# Varying an antibody Fv against HybG

The target was the hydrogenase expression factor HybG from Clostridium.

Target sequence: MCLAVPGEVLKISDCRGVVKVGNLKREVFMHLVPEVKIGQYVLIHAGCAIEIIDEKAAKETLEILRKLSDD

Starting Fv, with heavy (H:) and light (L:) chains each numbered sequentially: VH: EVKLQQSGAELARPGTSVKLSCKASGYTSTINYIQWIKQRPGQGLEWIGAVIIDVGIIRFSQKFKGKATLTADKSSSTAYMQLSSLSSEDSAVYFCARLDLFPDDSSMGLREYWGQGTSVTVSA VL: DIVMTQSQKFMSTSIGDRVSITCKASQNVGKWLAWYQQKPGQSPKLLIYSVSNRHTGVPDRFIGSESGTDFTLTISNMQSEDLADYFCQQTYKYPRAFGAGTKLELK

Here is the predicted structure of the unmutated complex.
Amino acid sequence: MCLAVPGEVLKISDCRGVVKVGNLKREVFMHLVPEVKIGQYVLIHAGCAIEIIDEKAAKETLEILRKLSDD
Amino acid sequence: EVKLQQSGAELARPGTSVKLSCKASGYTSTINYIQWIKQRPGQGLEWIGAVIIDVGIIRFSQKFKGKATLTADKSSSTAYMQLSSLSSEDSAVYFCARLDLFPDDSSMGLREYWGQGTSVTVSA
Amino acid sequence: DIVMTQSQKFMSTSIGDRVSITCKASQNVGKWLAWYQQKPGQSPKLLIYSVSNRHTGVPDRFIGSESGTDFTLTISNMQSEDLADYFCQQTYKYPRAFGAGTKLELK
Repeated sequence: MCLAVPGEVLKISDCRGVVKVGNLKREVFMHLVPEVKIGQYVLIHAGCAIEIIDEKAAKETLEILRKLSDD
Repeated sequence: EVKLQQSGAELARPGTSVKLSCKASGYTSTINYIQWIKQRPGQGLEWIGAVIIDVGIIRFSQKFKGKATLTADKSSSTAYMQLSSLSSEDSAVYFCARLDLFPDDSSMGLREYWGQGTSVTVSA
Repeated sequence: DIVMTQSQKFMSTSIGDRVSITCKASQNVGKWLAWYQQKPGQSPKLLIYSVSNRHTGVPDRFIGSESGTDFTLTISNMQSEDLADYFCQQTYKYPRAFGAGTKLELK
């Protein structure tokens, strides 16, 4: 089972980034997607950004996750 | 302690396939990222690809499309590479290497470990 | 794909010398550049990551630096155990290509 969540990159400093997941901010390692730019969306797993993903797909996934957490 | 154990040497005939393994053991702090590197005798290093074992995400050099297939087994923390349609150009040592990332912000926050290499010899 | 060029295939040096090995990237890789050492019959060893960060256990005499897309590994006081092949690798984009390598030899 893949436990990866999407988030928007807000800030990049050296080998780390700050990513917005819903209303929360998380610091992540950027070693696996160093080419990412602020404003792009990434999958986050185990404290690392692991893949750059499409913004539309990311927002759809985040909305689904919000609805599931409301039960 | 982290160890990478690679499978043993392979002697193969042209046109056949071999499957190499790279097993990670020991404590894993954040991510289980394994890359594969080829080195022909007396030659430099060629990056083949990588797998993030935990999620099955694969990165791959197009040079090895159709030659190498990367897979992983999450439960055993083992990465696999199958080499197809073997020829003399595939005779090489194949290394796996693992990247460990640690949360603290020290020089000890990144470690990289290498397996011992697997020799593949394709007889003409 | 990003090409990493190590223009010197061989370099002759003496014990105690200051040696600089160069590597050029075909495009901007930021600070995502690593250096590896390999001795005959051994696996490669990571020396430097992110241009200038020494990997655990790497002596202070190994110094990494950059200027634009030009990268340099400097050995400030060459020792006999430093005779080896040296490879740069860009870690910015996939595939994470290596340079062709530079072999350090005694004069």

All structures and binding effects here were computed, not measured, and would need confirming by experiment.

## Variant 1

Glycine went in place of H:Arg59, which hydrogen-bonded to the backbone of target Ile50, and glutamate in place of H:Asp104, which had no steady contact. Per the model, the pair probably did not alter affinity.

Neither new residue held a contact, and H:Ile57 lost its packing, but gains elsewhere may have compensated, including a salt bridge from L:Lys31 to target Asp14. The starting design remained the template, the best so far and the base for the next variant.

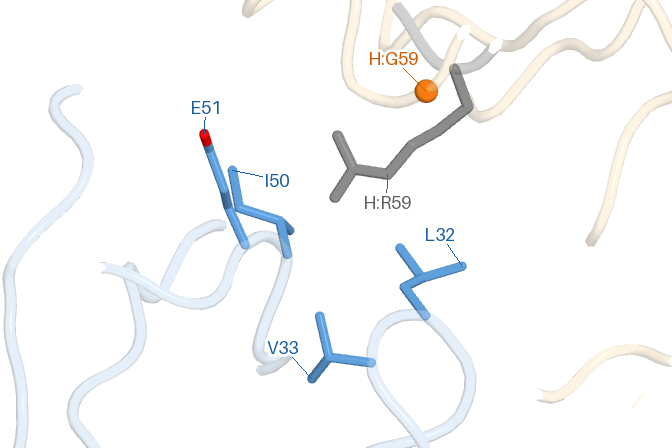
Glycine (orange) in place of H:Arg59 (gray), with target Ile50 and Glu51 (blue). Only one of the repeated predictions is pictured each time, with dashes for its possible hydrogen bonds; a bond that most other predictions lack is treated as absent in the text.

## Variant 2

This variant had phenylalanine in place of H:Ile31, serine in place of H:Val55 and glutamine in place of H:Asp105. The isoleucine had rested on target Cys48 and the valine on target His45, while the aspartate had no lasting partner.

The variant was predicted to bind far worse and was dropped. It could not be placed reliably on HybG, so disrupted nonpolar packing was only a possible explanation.

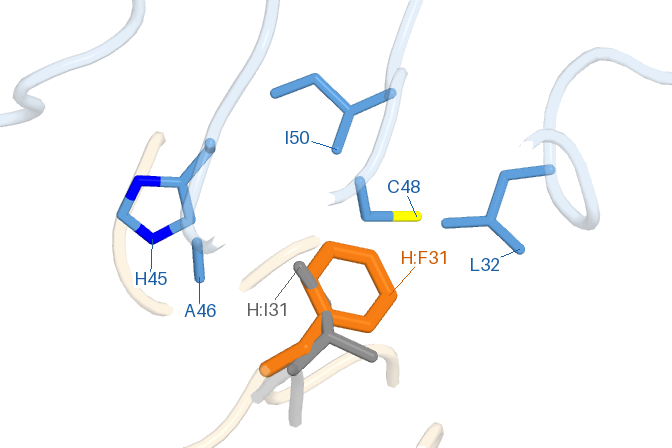
Phenylalanine in place of H:Ile31, with target His45 and Cys48.

## Variant 3

Glutamate in place of the noncontacting H:Asp104 came with serine in place of L:Arg96, which hydrogen-bonded to the backbone of target His31. Against the template, this variant lost heavily on predicted affinity.

No dependable binding geometry emerged. Since the glutamate had been tolerated in variant 1, suspicion fell on serine, probably too short to reach that backbone.

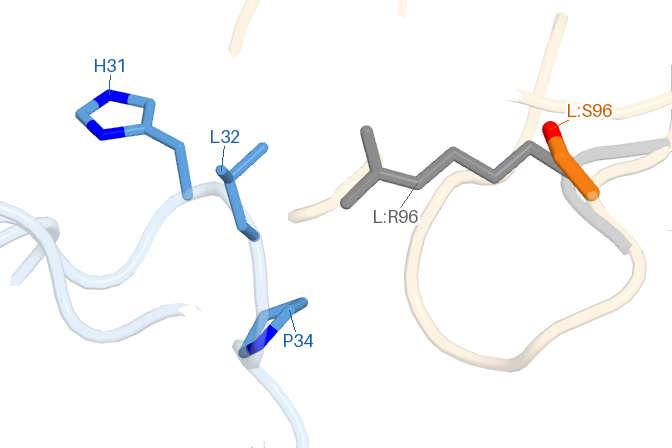
Serine in place of L:Arg96, overlaid on the template's pose, with target His31 and Leu32.

## Variant 4

Leucine went in place of both H:Asp54, which lay against target His45, and L:Tyr92, which covered target Pro34 and Glu35. Alanine replaced H:Leu99, which grazed target Leu32. The model flagged the combination as probably looser than the template.

Its placement was uncertain, so no single substitution could be blamed, and none was kept.

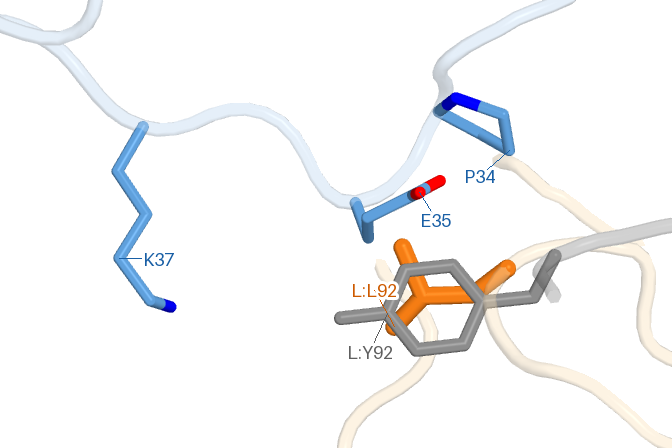
Leucine in place of L:Tyr92, with target Pro34, Glu35 and Lys37.

## Variant 5

Valine was tried in place of H:Ile31, which leaned on target Cys48. Per the model, this probably left affinity unchanged.

Valine kept that contact and also met target Leu32, suggesting that a smaller branched side chain sufficed. The template retained isoleucine.

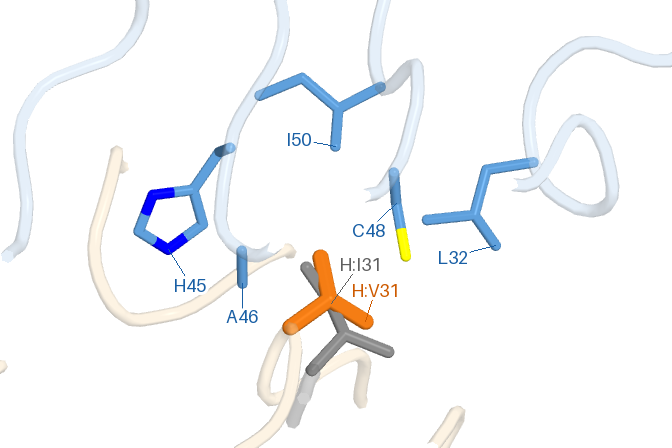
Valine in place of H:Ile31, with target Leu32 and Cys48.

## Variant 6

Glutamine went in place of H:Pro103, glutamate in place of L:Trp32 and lysine in place of L:Tyr92. The proline's backbone had hydrogen-bonded to target Arg16, and the two aromatics together had covered target Cys15, His31, Pro34 and Glu35.

The variant was predicted to bind much worse, with no trustworthy pose. Charged side chains plausibly made poor replacements for broad rings, though losing proline may also have mattered.

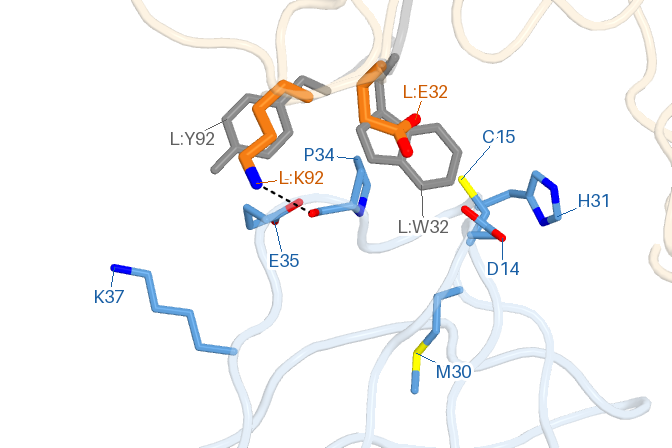
Glutamate in place of L:Trp32 and lysine in place of L:Tyr92, with target Cys15, His31, Pro34 and Glu35.

## Variant 7

Valine in place of H:Ile31 was paired with isoleucine in place of H:Val55, at positions touching target Cys48 and His45, respectively. Against the template, the variant tied on computed affinity and was not kept.

Both contacts persisted, H:Ile55 also reached target Ile50, and H:Met108 met target Arg16 and Phe29. The extra packing brought no evident benefit.

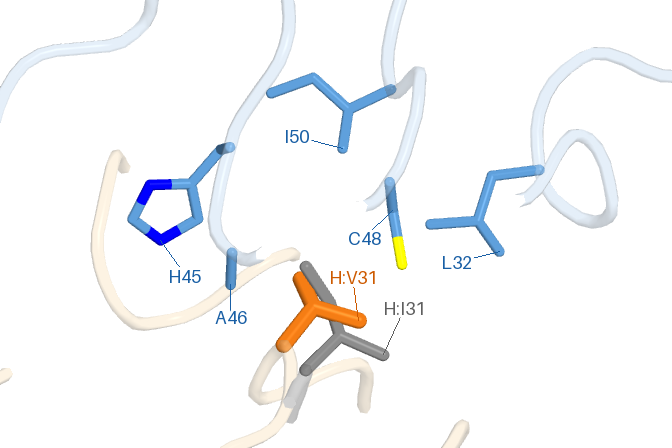
Valine in place of H:Ile31, with target His45, Cys48 and Ile50.

## Variant 8

Phenylalanine went in place of H:Leu110, which only brushed target His31. The prediction marked it as probably indistinguishable from the template, which stayed unchanged.

The larger ring settled against that histidine, but the contact apparently contributed little.

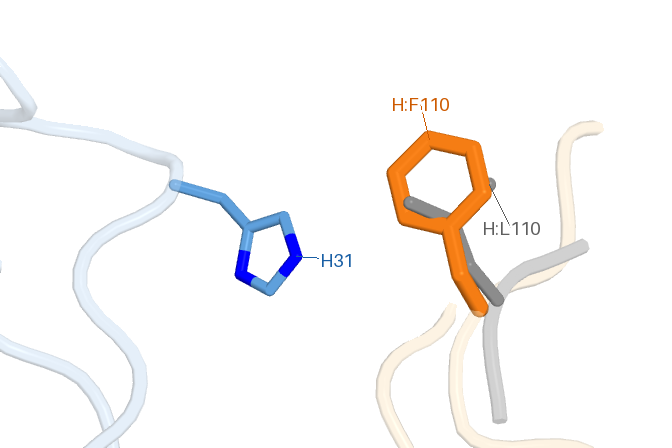
Phenylalanine in place of H:Leu110, with target His31.

## Variant 9

Serine went in place of H:Thr30, which grazed target Ala46, and tyrosine in place of H:Arg59, which bonded to the backbone of target Ile50. Per the model, the pair probably boosted affinity, and this variant became the template.

Serine had no steady contact, while tyrosine preserved the hydrogen bond. H:Met108 gained packing against target Phe29 and His31, and L:Tyr94 against target Leu32. A stiffer, neutral donor may have seated the interface better, but neither substitution was tested alone.

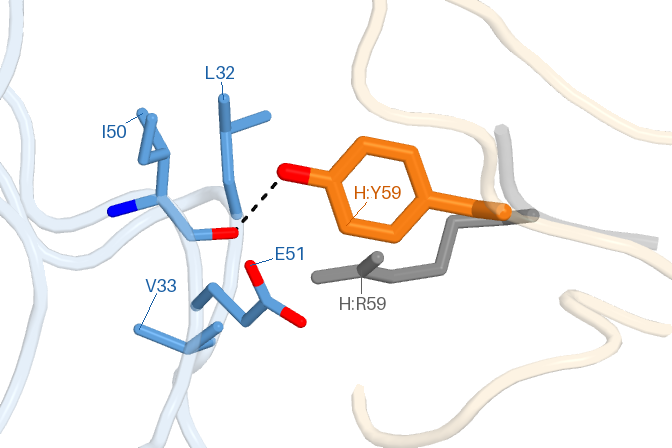
Tyrosine in place of H:Arg59, with target Ile50 and Glu51.

## Variant 10

This variant put methionine in place of H:Ile31, serine in place of H:Met108 and tyrosine in place of L:Arg96. On the target, the old residues had respectively touched His45 and Cys48; Cys15, Phe29 and His31; and the His31 backbone.

It was predicted to bind far worse and yielded no reliable complex. Lost packing or a lost hydrogen bond could each have contributed.

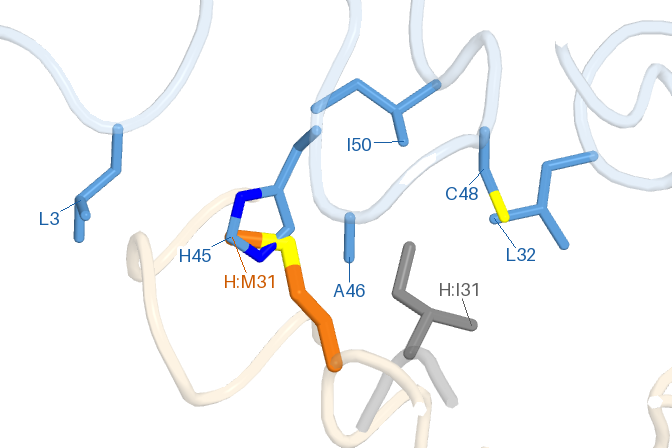
Methionine in place of H:Ile31, overlaid on the template's pose, with target His45 and Cys48.

## Variant 11

Valine went in place of H:Tyr59 and tyrosine in place of L:Arg96, residues that bonded to the target backbone at Ile50 and His31, respectively. Against the template, the variant lost by a wide margin on modelled affinity.

Its pose was unresolved, but valine's side chain cannot hydrogen-bond and tyrosine lacks arginine's multiple donors, so both anchors may have gone.

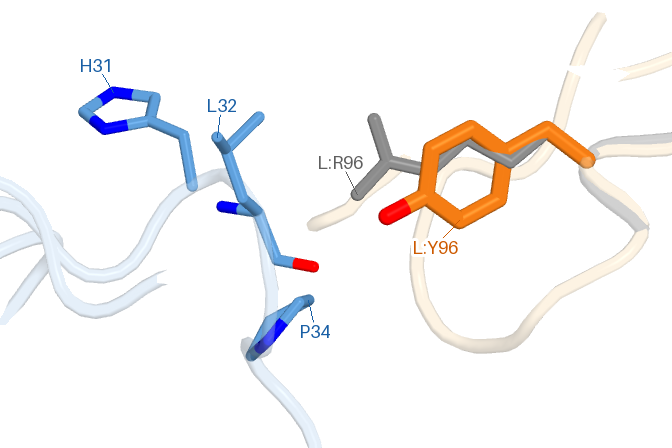
Tyrosine in place of L:Arg96, overlaid on the template's pose, with target His31 and Leu32.

## Variant 12

Arginine was tried in place of L:Ser50, which scarcely reached target Cys15. The model flagged it as probably tighter than the template, and it was carried forward.

Arginine lay against that cysteine and formed a salt bridge with target Asp14, so length and positive charge both plausibly helped. L:Arg96 added a bond to the backbone of target Leu32, while H:Met108 left target His31.

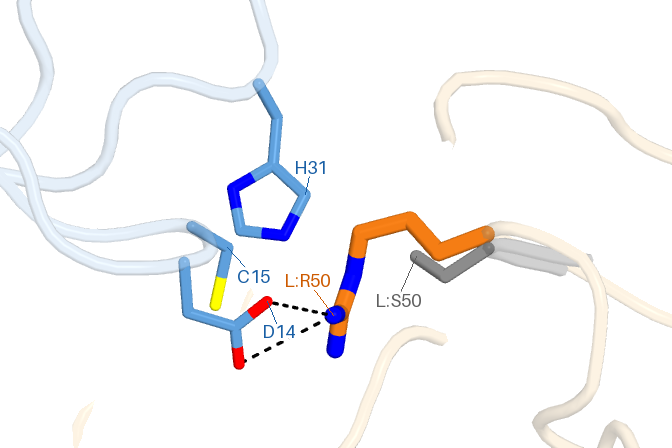
Arginine in place of L:Ser50, with target Asp14 and Cys15.

## Variant 13

Glutamate went in place of L:Arg96, now bonded to the target backbone at His31 and Leu32. Per the model, this probably lowered affinity sharply.

No credible pose remained, but the lone substitution showed how sensitive this position was. Backbone carbonyls need hydrogen-bond donors, which a negatively charged glutamate presumably could not supply.

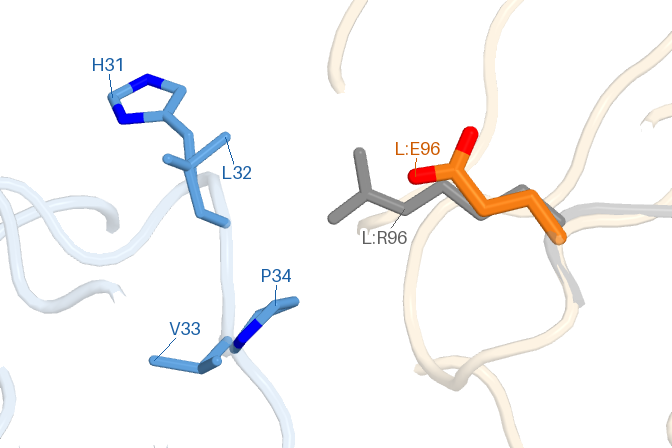
Glutamate in place of L:Arg96, overlaid on the template's pose, with target His31 and Leu32.

## Variant 14

Arginine returned in place of H:Tyr59, the backbone partner of target Ile50, and serine in place of L:Arg50, which engaged target Asp14 and Cys15. Leucine replaced H:Phe102, which skimmed target Phe29. The variant was predicted to bind worse and was set aside.

H:Arg59 kept the backbone bond and H:Leu102 stayed marginal. The salt bridge vanished, as did the bond from L:Arg96 to target Leu32, so undoing variant 12 likely explained part of the decline.

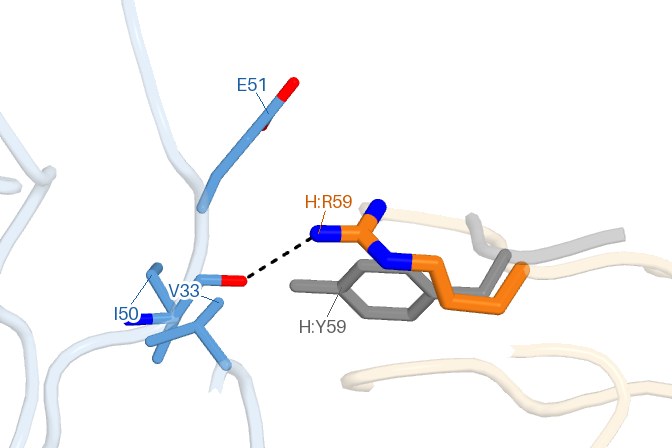
Arginine in place of H:Tyr59, with target Ile50 and Glu51.

## Variant 15

Valine went in place of H:Ile31, then touching target Leu32, His45 and Cys48. Phenylalanine replaced H:Leu110, which brushed target His31, and tyrosine replaced the noncontacting L:His55. Against the template, this variant won on predicted affinity and succeeded it.

Valine touched only target Cys48, and neither new aromatic held a contact. However, H:Val55 gained target Ile50, and H:Leu101 gained target Leu32 and Cys48. Both heavy-chain substitutions had tied individually on an earlier template, so the benefit may have been indirect; the contacts did not identify its source.

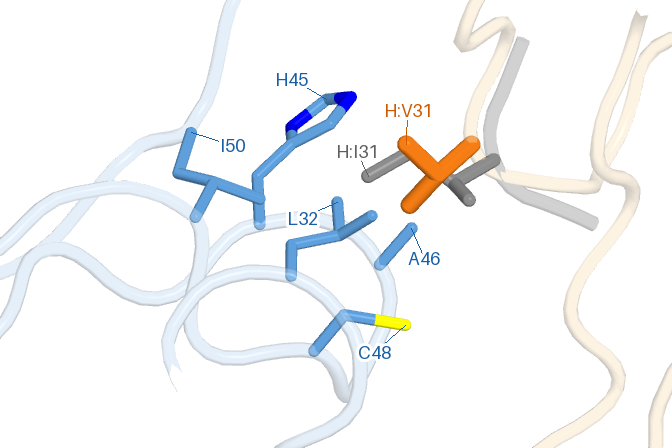
Valine in place of H:Ile31, with target Leu32, His45 and Cys48.

## Variant 16

Valine was tried in place of L:Trp32, which spanned target Cys15, His31 and Pro34. The prediction marked it as probably looser than the template, so tryptophan stayed.

Valine reached only the proline, and L:Arg96 lost its bond to target His31. The large ring seemed both to supply packing and to support that neighboring bond.

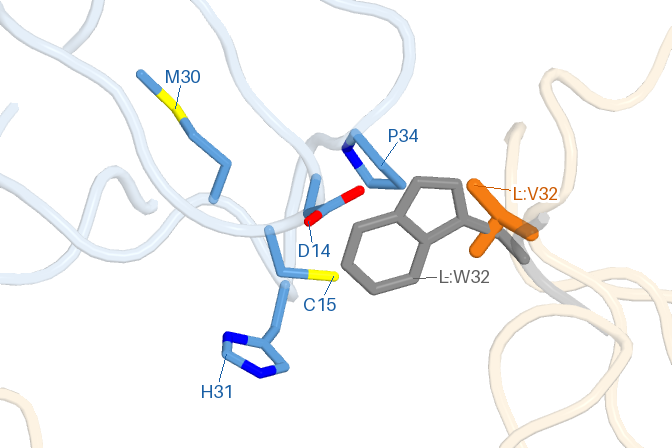
Valine in place of L:Trp32, with target Cys15, His31 and Pro34.

## Variant 17

Isoleucine returned in place of H:Val31, which rested on target Cys48. Per the model, this probably made no difference to affinity, and valine was retained.

Isoleucine additionally reached target His45 and Ala46, yet the two residues again appeared interchangeable.

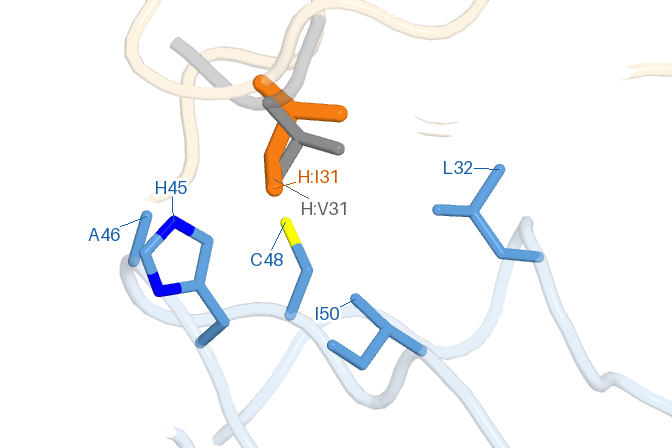
Isoleucine in place of H:Val31, with target His45, Ala46 and Cys48.

## The final design and what HybG favored

Variant 15 was the best overall, predicted to bind far better than the start. It carried the new residues H:Ser30, H:Val31, H:Tyr59, H:Phe110, L:Arg50 and L:Tyr55.

Final sequence: VH: EVKLQQSGAELARPGTSVKLSCKASGYTSSVNYIQWIKQRPGQGLEWIGAVIIDVGIIYFSQKFKGKATLTADKSSSTAYMQLSSLSSEDSAVYFCARLDLFPDDSSMGFREYWGQGTSVTVSA VL: DIVMTQSQKFMSTSIGDRVSITCKASQNVGKWLAWYQQKPGQSPKLLIYRVSNRYTGVPDRFIGSESGTDFTLTISNMQSEDLADYFCQQTYKYPRAFGAGTKLELK

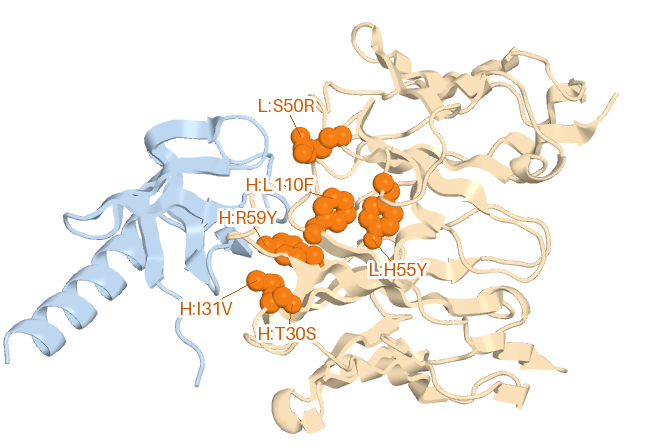
The final complex, with the target pale blue, the binder pale orange and side chains differing from the start as orange spheres.

The predictions favored hydrogen bonds to the target's backbone: L:Arg96 to His31 and Leu32, L:Tyr94 to Leu32, and H:Tyr59 to Ile50. Every variant replacing L:Arg96 fared far worse, whereas position H:59 tolerated glycine in one combination. Arginine was preferred to serine at L:50, beside target Asp14 and Cys15, although only its packing, and not its salt bridge, appeared in the final model.

Around these anchors, the favored design used the broad rings of L:Trp32 and L:Tyr92 beside target Pro34. Nonpolar H:Leu101 met target Phe29, His31, Leu32 and Cys48, while branched side chains at H:52, H:55 and H:57 gathered around target Ile50. Either valine or isoleucine suited H:31.

The predictions argued most clearly against reversing the charge at L:96 or shrinking L:Trp32. Phenylalanine or methionine at H:31 and charged replacements for the light-chain rings also looked risky, though they were tried only in combinations.